Designing a minibinder against a bacterial response regulator

The target was a bacterial response regulator.

Target sequence: MTKLLIVEDNAFNRDMLGRRLQNRGYTLCYAETGEAALDIAQRELPDLVLMDIGLGDGIDGLETTRRLKHIPATSRMPVIALTAHALASDRERSLEAGCSDYDTKPVDMPRLLAKIEALLPAVGN

Starting binder sequence: GNLEEVERIERELERALNDPRMSAYRKLQIVFQLYSRAKRAKRRMRERGEDRSRAARLLRELKRLITILHFRVAAEQQ

The predicted pose of the binder on its target:
């Protein structure tokens, strides 16, 4: 069963997104900070990470992504950046940090699901 | 500075909340943007040893609004 890590500091938004993805058949793990995300990603080994760029305390989502990409156990995990802004500079910074794609908040579930599916390994690989 | 950014966020929030033509979905987009900016301002204030109490109060209000506006958006999609 495909496992997703949601990294999001807002408890309501984290829980709501997690429930919506769980209803689509995913297993979820959660982190509230970038530091926790690094630890949990190494322990739980999710298939994909949904990364809030604007994490409040600690390291931000872009720095968290950079660190994930430099740890061998997590470096191949696709990361989708979730951003409150649709600015070209936000997209560029996400790609430079190693994100595989980005999307906006509030989340459009059909669009997010399509991006998740595009980044997951095909069956039989 | 950082206090001026917090004050700008407060003014932008007031304008959005008081705009009767703005949809709940658009208000939610704006609130997410202001939430992100307020978190950055609070982080910079911490790094500089500045008083963060006003930014903290603003973040609590923005968190409450995220919840409220999610419900309003769901109701408007009837």
């Amino acid at each position: 069963m495909t496992k997703l890590l949601i990294v999001e500091d807002n408890a309501f938004n984290r829980d709501m997104l997690g429930r919506r993805l769980q209803n689509r058949g995913y297993t979820l793990c959660y982190a509230e900070t970038g530091e926790a995300a690094l630890d949990i990603a190494q322990r739980e080994l999710p298939d994909l990470v949904l990364m809030d760029i604007g994490l409040g305390d600690g390291i931000d989502g872009l720095e968290t992504t950079r660190r994930l990409k430099h740890i061998p156990a997590t470096s191949r995990m696709p990361v989708i950046a979730l951003t409150a802004h649709a600015l070209a500079s936000d997209r560029e910074r996400s790609l430079e940090a190693g994100c595989s794609d980005y999307d906006t908040k509030p989340v459009d579930m059909p669009r997010l699901l399509a991006k998740i599916e595009a980044l997951l390994p095909a069956v039989g690989n | 500075g950082n206090l001026e950014e917090v004050e700008r966020i407060e003014r932008e929030l007031e304008r959005a909340l008081n705009d009767p033509r703005m949809s709940a979905y658009r208000k939610l987009q704006i609130v997410f943007q202001l939430y992100s900016r307020a978190k950055r301002a609070k982080r910079r204030m911490r790094e500089r040893g500045e008083d963060r109490s006003r930014a903290a109060r603003l973040l609590r209000e923005l968190k409450r609004l995220i919840t409220i506006l999610h419900f309003r958006v769901a109701a408007e999609q009837q």

All structures and effects on binding described here were predicted by computer rather than measured.

Design 1. F32N replaced a phenylalanine on the binder's second helix that lay against target residues N13, K105 and P106. The variant was predicted to associate with the target less readily than its parent, the starting design, and was set aside. N32 formed a hydrogen bond to the target's N13, as did the binder's H70, but the packing supplied by the ring was gone. The new polar contacts probably could not make up for the surface that the larger side chain had covered.

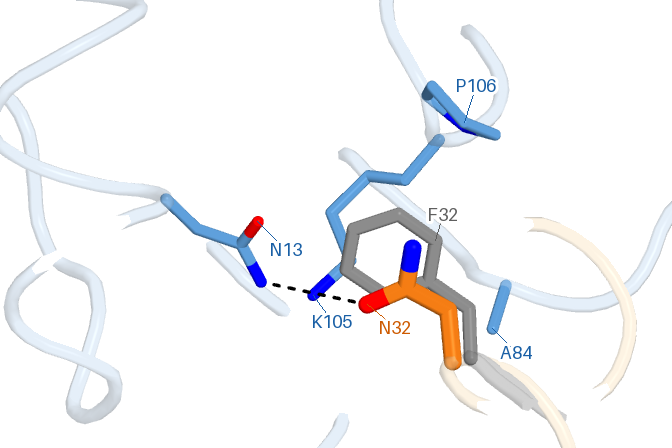
F32N beside target residues N13, A84, K105 and P106, with the old side chain in gray, the new one in orange and the target's residues in blue. In every panel, a dashed line is a polar contact in that particular model; the description keeps to bonds found in a majority of the models.

Design 2. F32Y added a hydroxyl to the same ring, which rested on the target's N13, K105 and P106. In the prediction, this variant performed better than the parent, and it became the new parent. Y32 kept the packing of phenylalanine and also hydrogen-bonded to the target's N13, although the binder's Y35 lost its hydrogen bond to target D9 and the binder's K39 stopped packing against that aspartate. Taken with the asparagine result, this suggested that a bond to N13 was useful when it came on top of the ring's packing.

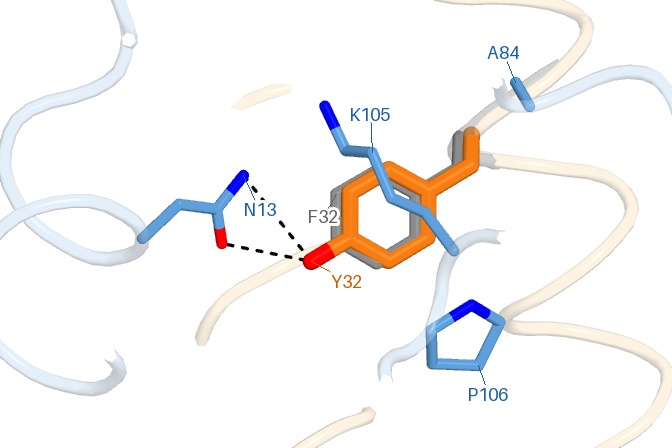
F32Y with target residues N13, A84, K105 and P106.

Design 3. L28H changed a leucine on the binder's second helix that leaned on P106, in a target loop. With this mutation included, the binder was expected to fall far short of the parent, so leucine stayed. H28 still touched the proline, but the binder's Y25 no longer did. Farther along the binder, R43 lost its hydrogen bond to the backbone of target G56, and K39 sat near the like charge of target K105. A polar, rigid imidazole may have suited the nonpolar proline ring poorly and disturbed the seating of the whole helix.

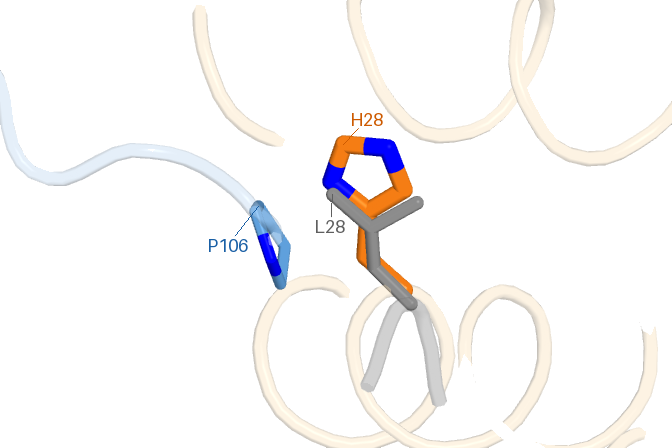
L28H next to the target's P106.

Design 4. Q33M exchanged a second-helix glutamine that lay against A84 and H85 in a target loop. The predicted effect was a wash, and the mutation was not kept. M33 held on to the target's H85 but no longer packed on A84. The glutamine's amide therefore seemed dispensable in this parent, since a nonpolar side chain of similar length served about as well.

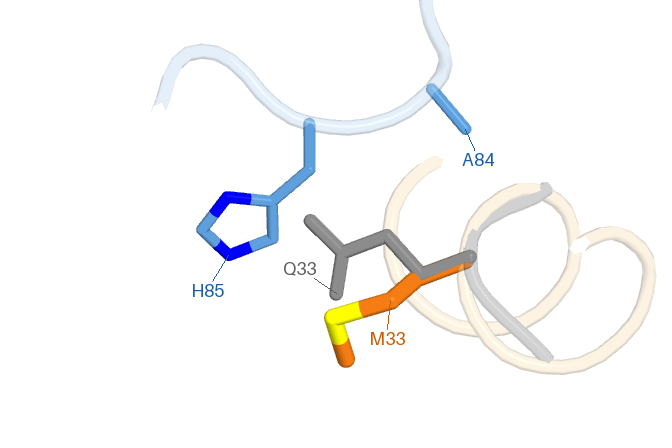
Q33M with target residues A84 and H85.

Design 5. H70E altered the binder's third helix, where histidine rested on F12 and M16 of a target helix. The variant was computed to associate about as readily as the parent, which was retained. E70 packed against the same target residues. Glutamate carries its charge at the end of a short hydrocarbon stretch, and that stretch may have provided enough contact with this hydrophobic patch to stand in for the ring.

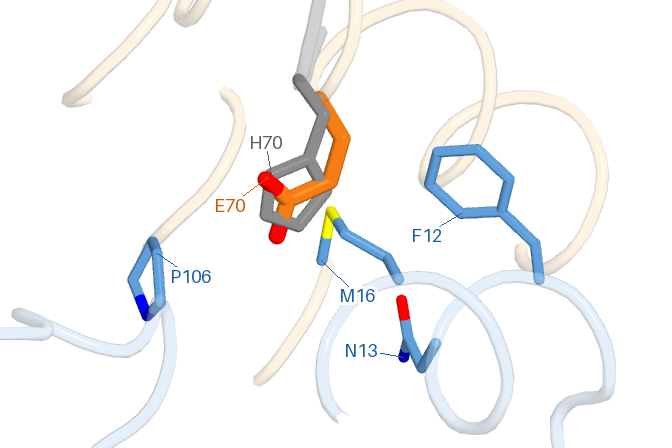
H70E among target residues F12, N13, M16 and P106.

Design 6. L28M put methionine in place of the binder leucine that touched the target's P106. The modelled variant performed on par with the parent and was not carried forward. M28 maintained the proline contact, and the binder's Q33 gained a backbone hydrogen bond with target H85. Leucine, methionine and histidine had all reached the proline, so contact alone did not separate them. The likelier requirement was a nonpolar side chain able to settle against it.

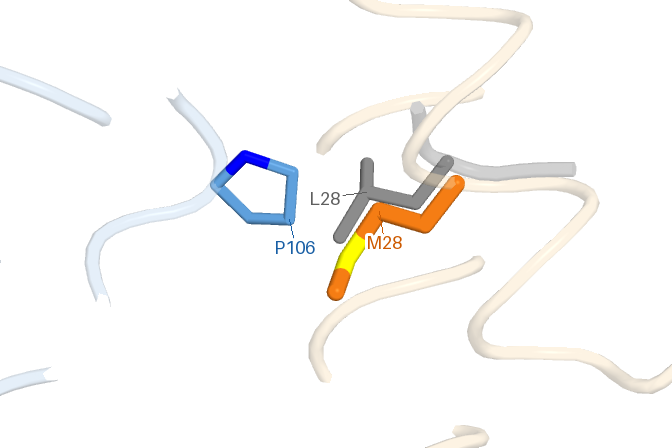
L28M next to the target's P106.

Design 7. K39R changed a second-helix lysine that formed a salt bridge with the target's D9, hydrogen-bonded to the backbone of G54 and lay against G56. With arginine there, the binder was predicted to underperform the parent, and lysine was kept. R39 preserved those interactions and added a salt bridge to target D52, along with packing on D9 and G54. However, it also came near the target's positively charged K105, and the binder's F71 lost contact with target F12. The broad guanidinium group may have fitted this acidic site less comfortably, despite touching more of it.

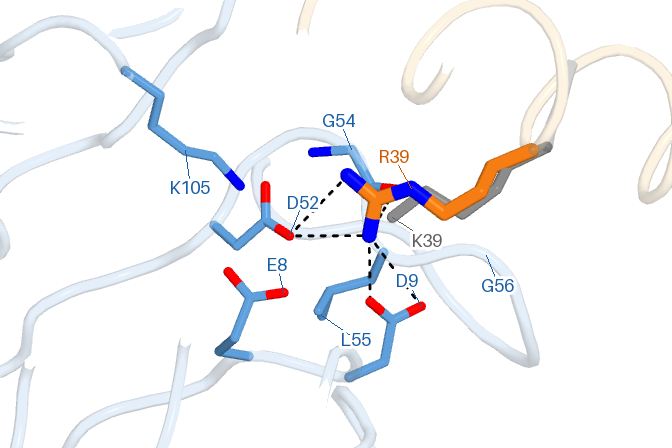
K39R with target residues E8, D9, D52, G54, L55, G56 and K105.

Design 8. T67P replaced a threonine on the binder's third helix that touched the target's F12. The mutation was a predicted improvement and joined F32Y in the parent. P67 remained on the target's F12, which now met the binder's I66 in place of F71, and the binder's Y35 gained a hydrogen bond to target N10. Proline is usually costly within a helix because it lacks a backbone amide hydrogen. Here its nonpolar ring, or a small local bend, may have presented a better surface to the target's phenylalanine.

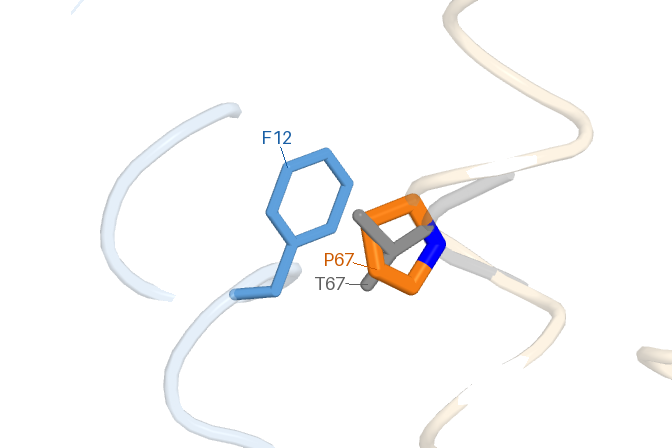
T67P beside the target's F12.

Design 9. Y32D/S36L altered positions a turn apart on the binder's second helix. Y32 had hydrogen-bonded to the target's N13 and packed on N13, K105 and P106, while S36 only grazed the target's A84 and H85. The variant was predicted to associate far less readily than the parent, and both mutations were dropped. L36 packed against target A84 and H85, but D32 made only glancing contact with A84, K105 and P106. The binder's Y35 also lost its bond to target N10, and its I66 left target F12. Removal of the aromatic ring was a plausible cause, in line with F32N, although the leucine's effect could not be separated from it.

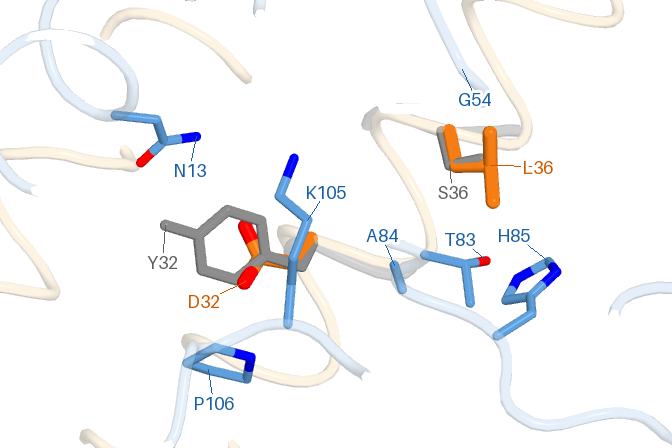
Y32D/S36L with target residues N13, G54, T83, A84, H85, K105 and P106.

Design 10. R43K changed a second-helix arginine that hydrogen-bonded to the target's loop backbone at L55, G56 and G58. Its computed performance matched the parent's, and arginine stayed. K43 retained only the bond to target G58. Hydrogen bonds at a protein surface compete with bonds to water, which may explain why giving some up had so little apparent cost.

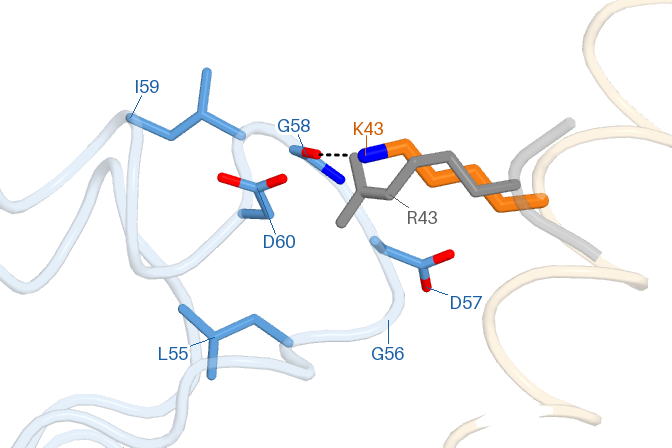
R43K along the target loop from L55 to D60.

Design 11. S36D placed a negative charge where the binder's serine had only brushed the target's A84 and H85. With this mutation, the binder was expected to track the parent closely, and it was not adopted. D36 lay near the like charge of the target's D52. Such a pairing would ordinarily be unfavorable, but water may have screened it, or the side chain may have had room to move.

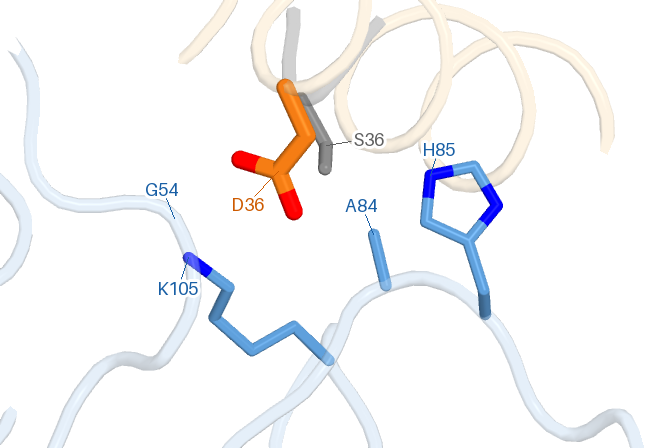
S36D with target residues G54, A84, H85 and K105.

Design 12. K39R was made in the parent that now carried T67P, where the lysine formed salt bridges with target D9 and D52, bonded to the G54 backbone and touched G56. The mutation was predicted to be a setback and was discarded. R39 kept the salt bridges and the hydrogen bond, but its packing moved from target G56 to G54 and L55, and the binder's Y35 lost its bond to target N10. No close approach to the target's K105 appeared this time, so that repulsion could not account for both arginine results. A preference for lysine's slimmer shape was the more consistent inference.

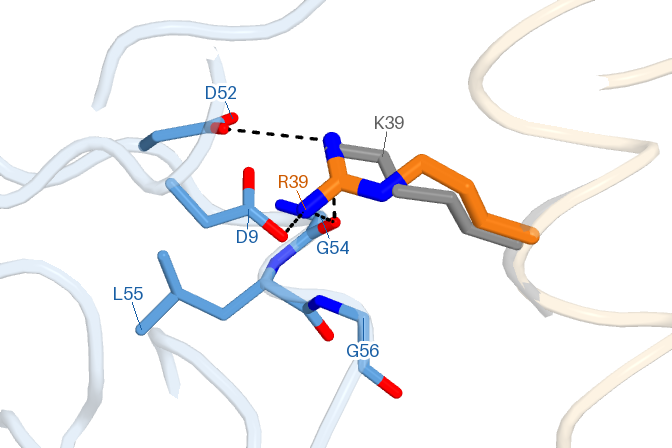
K39R with target residues D9, D52, G54, L55 and G56.

Design 13. Y35D/R60E replaced a second-helix tyrosine that hydrogen-bonded to the target's N10 and a third-helix arginine that had no lasting contact with the target. The variant was predicted to associate more readily than the parent, and both mutations were carried forward. Neither D35 nor E60 engaged the target steadily, and the binder's K39 lost its salt bridge to target D52, so the contacts did not explain the gain. The added acids might have eased repulsion within a binder rich in arginine and lysine, but neither mutation was tested alone.

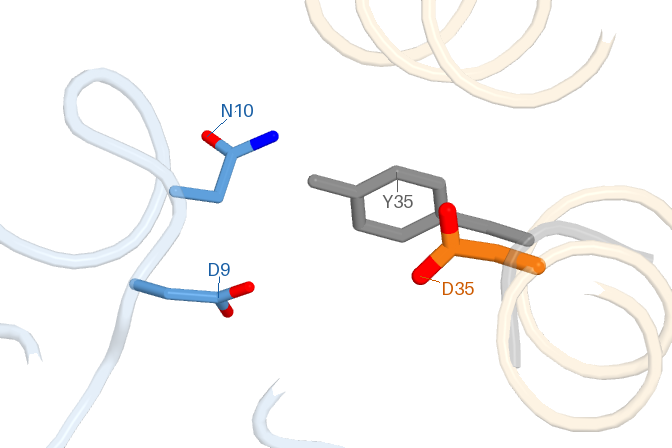
Y35D near target residues D9 and N10.

Design 14. L28V/K39F changed both the binder leucine on the target's P106 and the binder lysine that paired with target D9, bonded to the G54 backbone and touched G56. The variant performed far worse than the parent in the prediction and was rejected. It could not be placed reliably on the target, leaving no new contacts to interpret. Phenylalanine cannot form lysine's salt bridge, and valine is shorter than leucine and less suited to a helix, so either mutation or both could have been responsible.

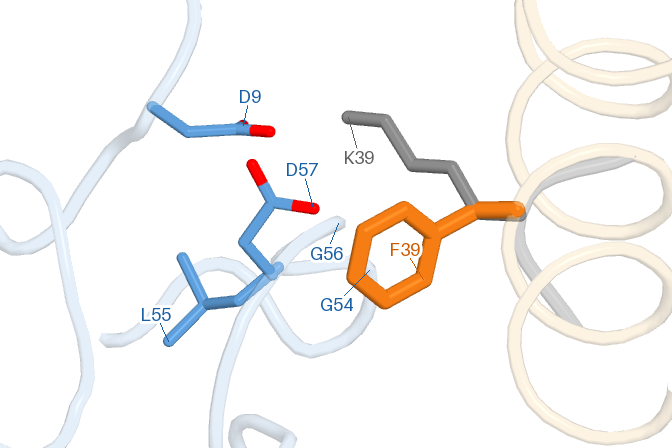
K39F, with the variant laid onto the parent's pose, beside target residues D9, G54, L55, G56 and D57.

Design 15. S36D was made in the parent containing Y35D/R60E, where the serine still only skimmed the target's A84 and H85. With aspartate included, predicted binding stayed close to that of the parent, which remained unchanged. This time D36 hydrogen-bonded to the target's H85 and packed against it. Aspartate had now made little difference both with an unfavorable-looking neighbor and with a favorable-looking one, suggesting that its interactions here added up to very little.

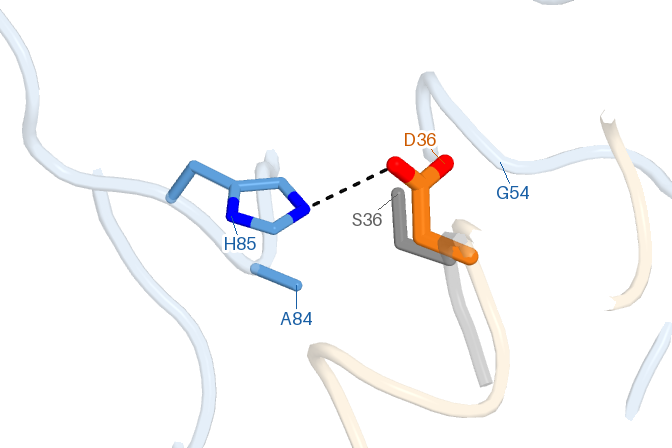
S36D with target residues G54, A84 and H85.

Design 16. R37G removed a second-helix side chain that rested on the target's H85. The computed result was essentially a tie, and the parent kept its arginine. G37 made no persistent contact with the target. Because glycine also tends to loosen helices, its tolerance here suggested that the arginine's contact was peripheral and that the helix could absorb the change.

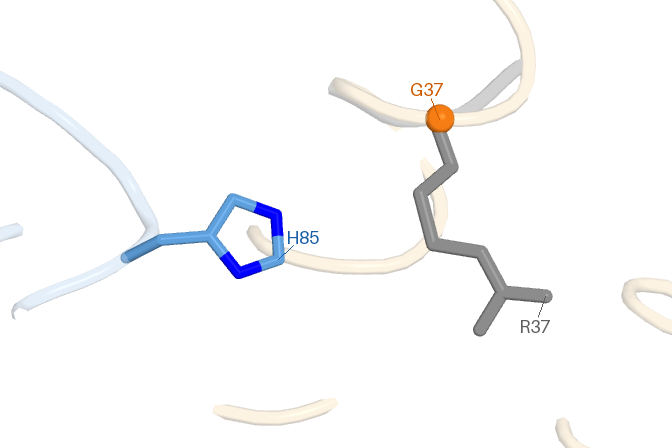
R37G next to the target's H85.

Design 17. Q29D/H70F replaced a second-helix glutamine lying on the target's P106 and the third-helix histidine lying on its F12 and M16. The variant was predicted to associate less readily than the parent, and neither mutation was kept. D29 still touched the proline, F70 reached target R20 as well as F12 and M16, and the binder's F71 returned to target F12. These added contacts did not explain the decline. A charge beside the nonpolar proline may have been costly, but the paired mutations left the cause unresolved.

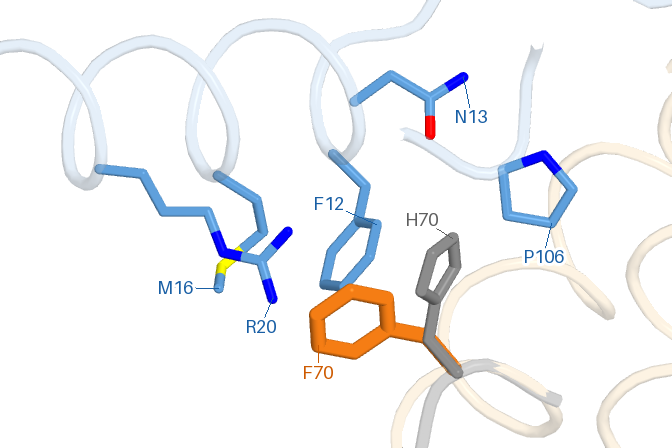
H70F among target residues F12, N13, M16, R20 and P106.

The best design overall was design 13, which carried F32Y/Y35D/R60E/T67P. It was predicted to bind far better than the starting design, and its interface was modelled with confidence.

Final binder sequence: GNLEEVERIERELERALNDPRMSAYRKLQIVYQLDSRAKRAKRRMRERGEDRSRAARLLEELKRLIPILHFRVAAEQQ

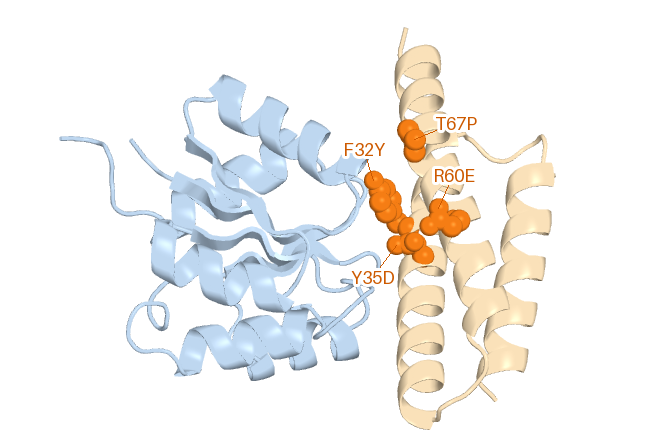
The whole final complex, with the target in pale blue, the binder in pale orange and the side chains that differ from the start as orange spheres.

The predictions favored a binder whose second helix covered the target's P106 with Y25, L28, Q29 and Y32. Binder position 32 did best with tyrosine, which combined aromatic packing with a hydrogen bond to target N13, while position 28 suited a nonpolar leucine or methionine. Farther along that helix, positive side chains met the target's acidic, glycine-rich loop region. Lysine was preferred at binder position 39, opposite target D9 and G54, and the binder's K42 paired with target D57. Either arginine or lysine served at binder position 43.

On the binder's third helix, I66, P67 and H70 covered the target's F12, with H70 also reaching target M16. Proline was favored over threonine at position 67, and position 70 accepted glutamate. Acidic residues at binder positions 35 and 60 were favored as a pair without steady target contact, whereas positions 33, 36 and 37 were indifferent to the single mutations tried.

The predictions argued against a small polar residue at binder position 32, histidine at 28 and arginine at 39, and against the combinations Y32D/S36L, L28V/K39F and Q29D/H70F. They also gave little support to adding contacts for their own sake, since several variants that touched more of the target were still expected to bind less well.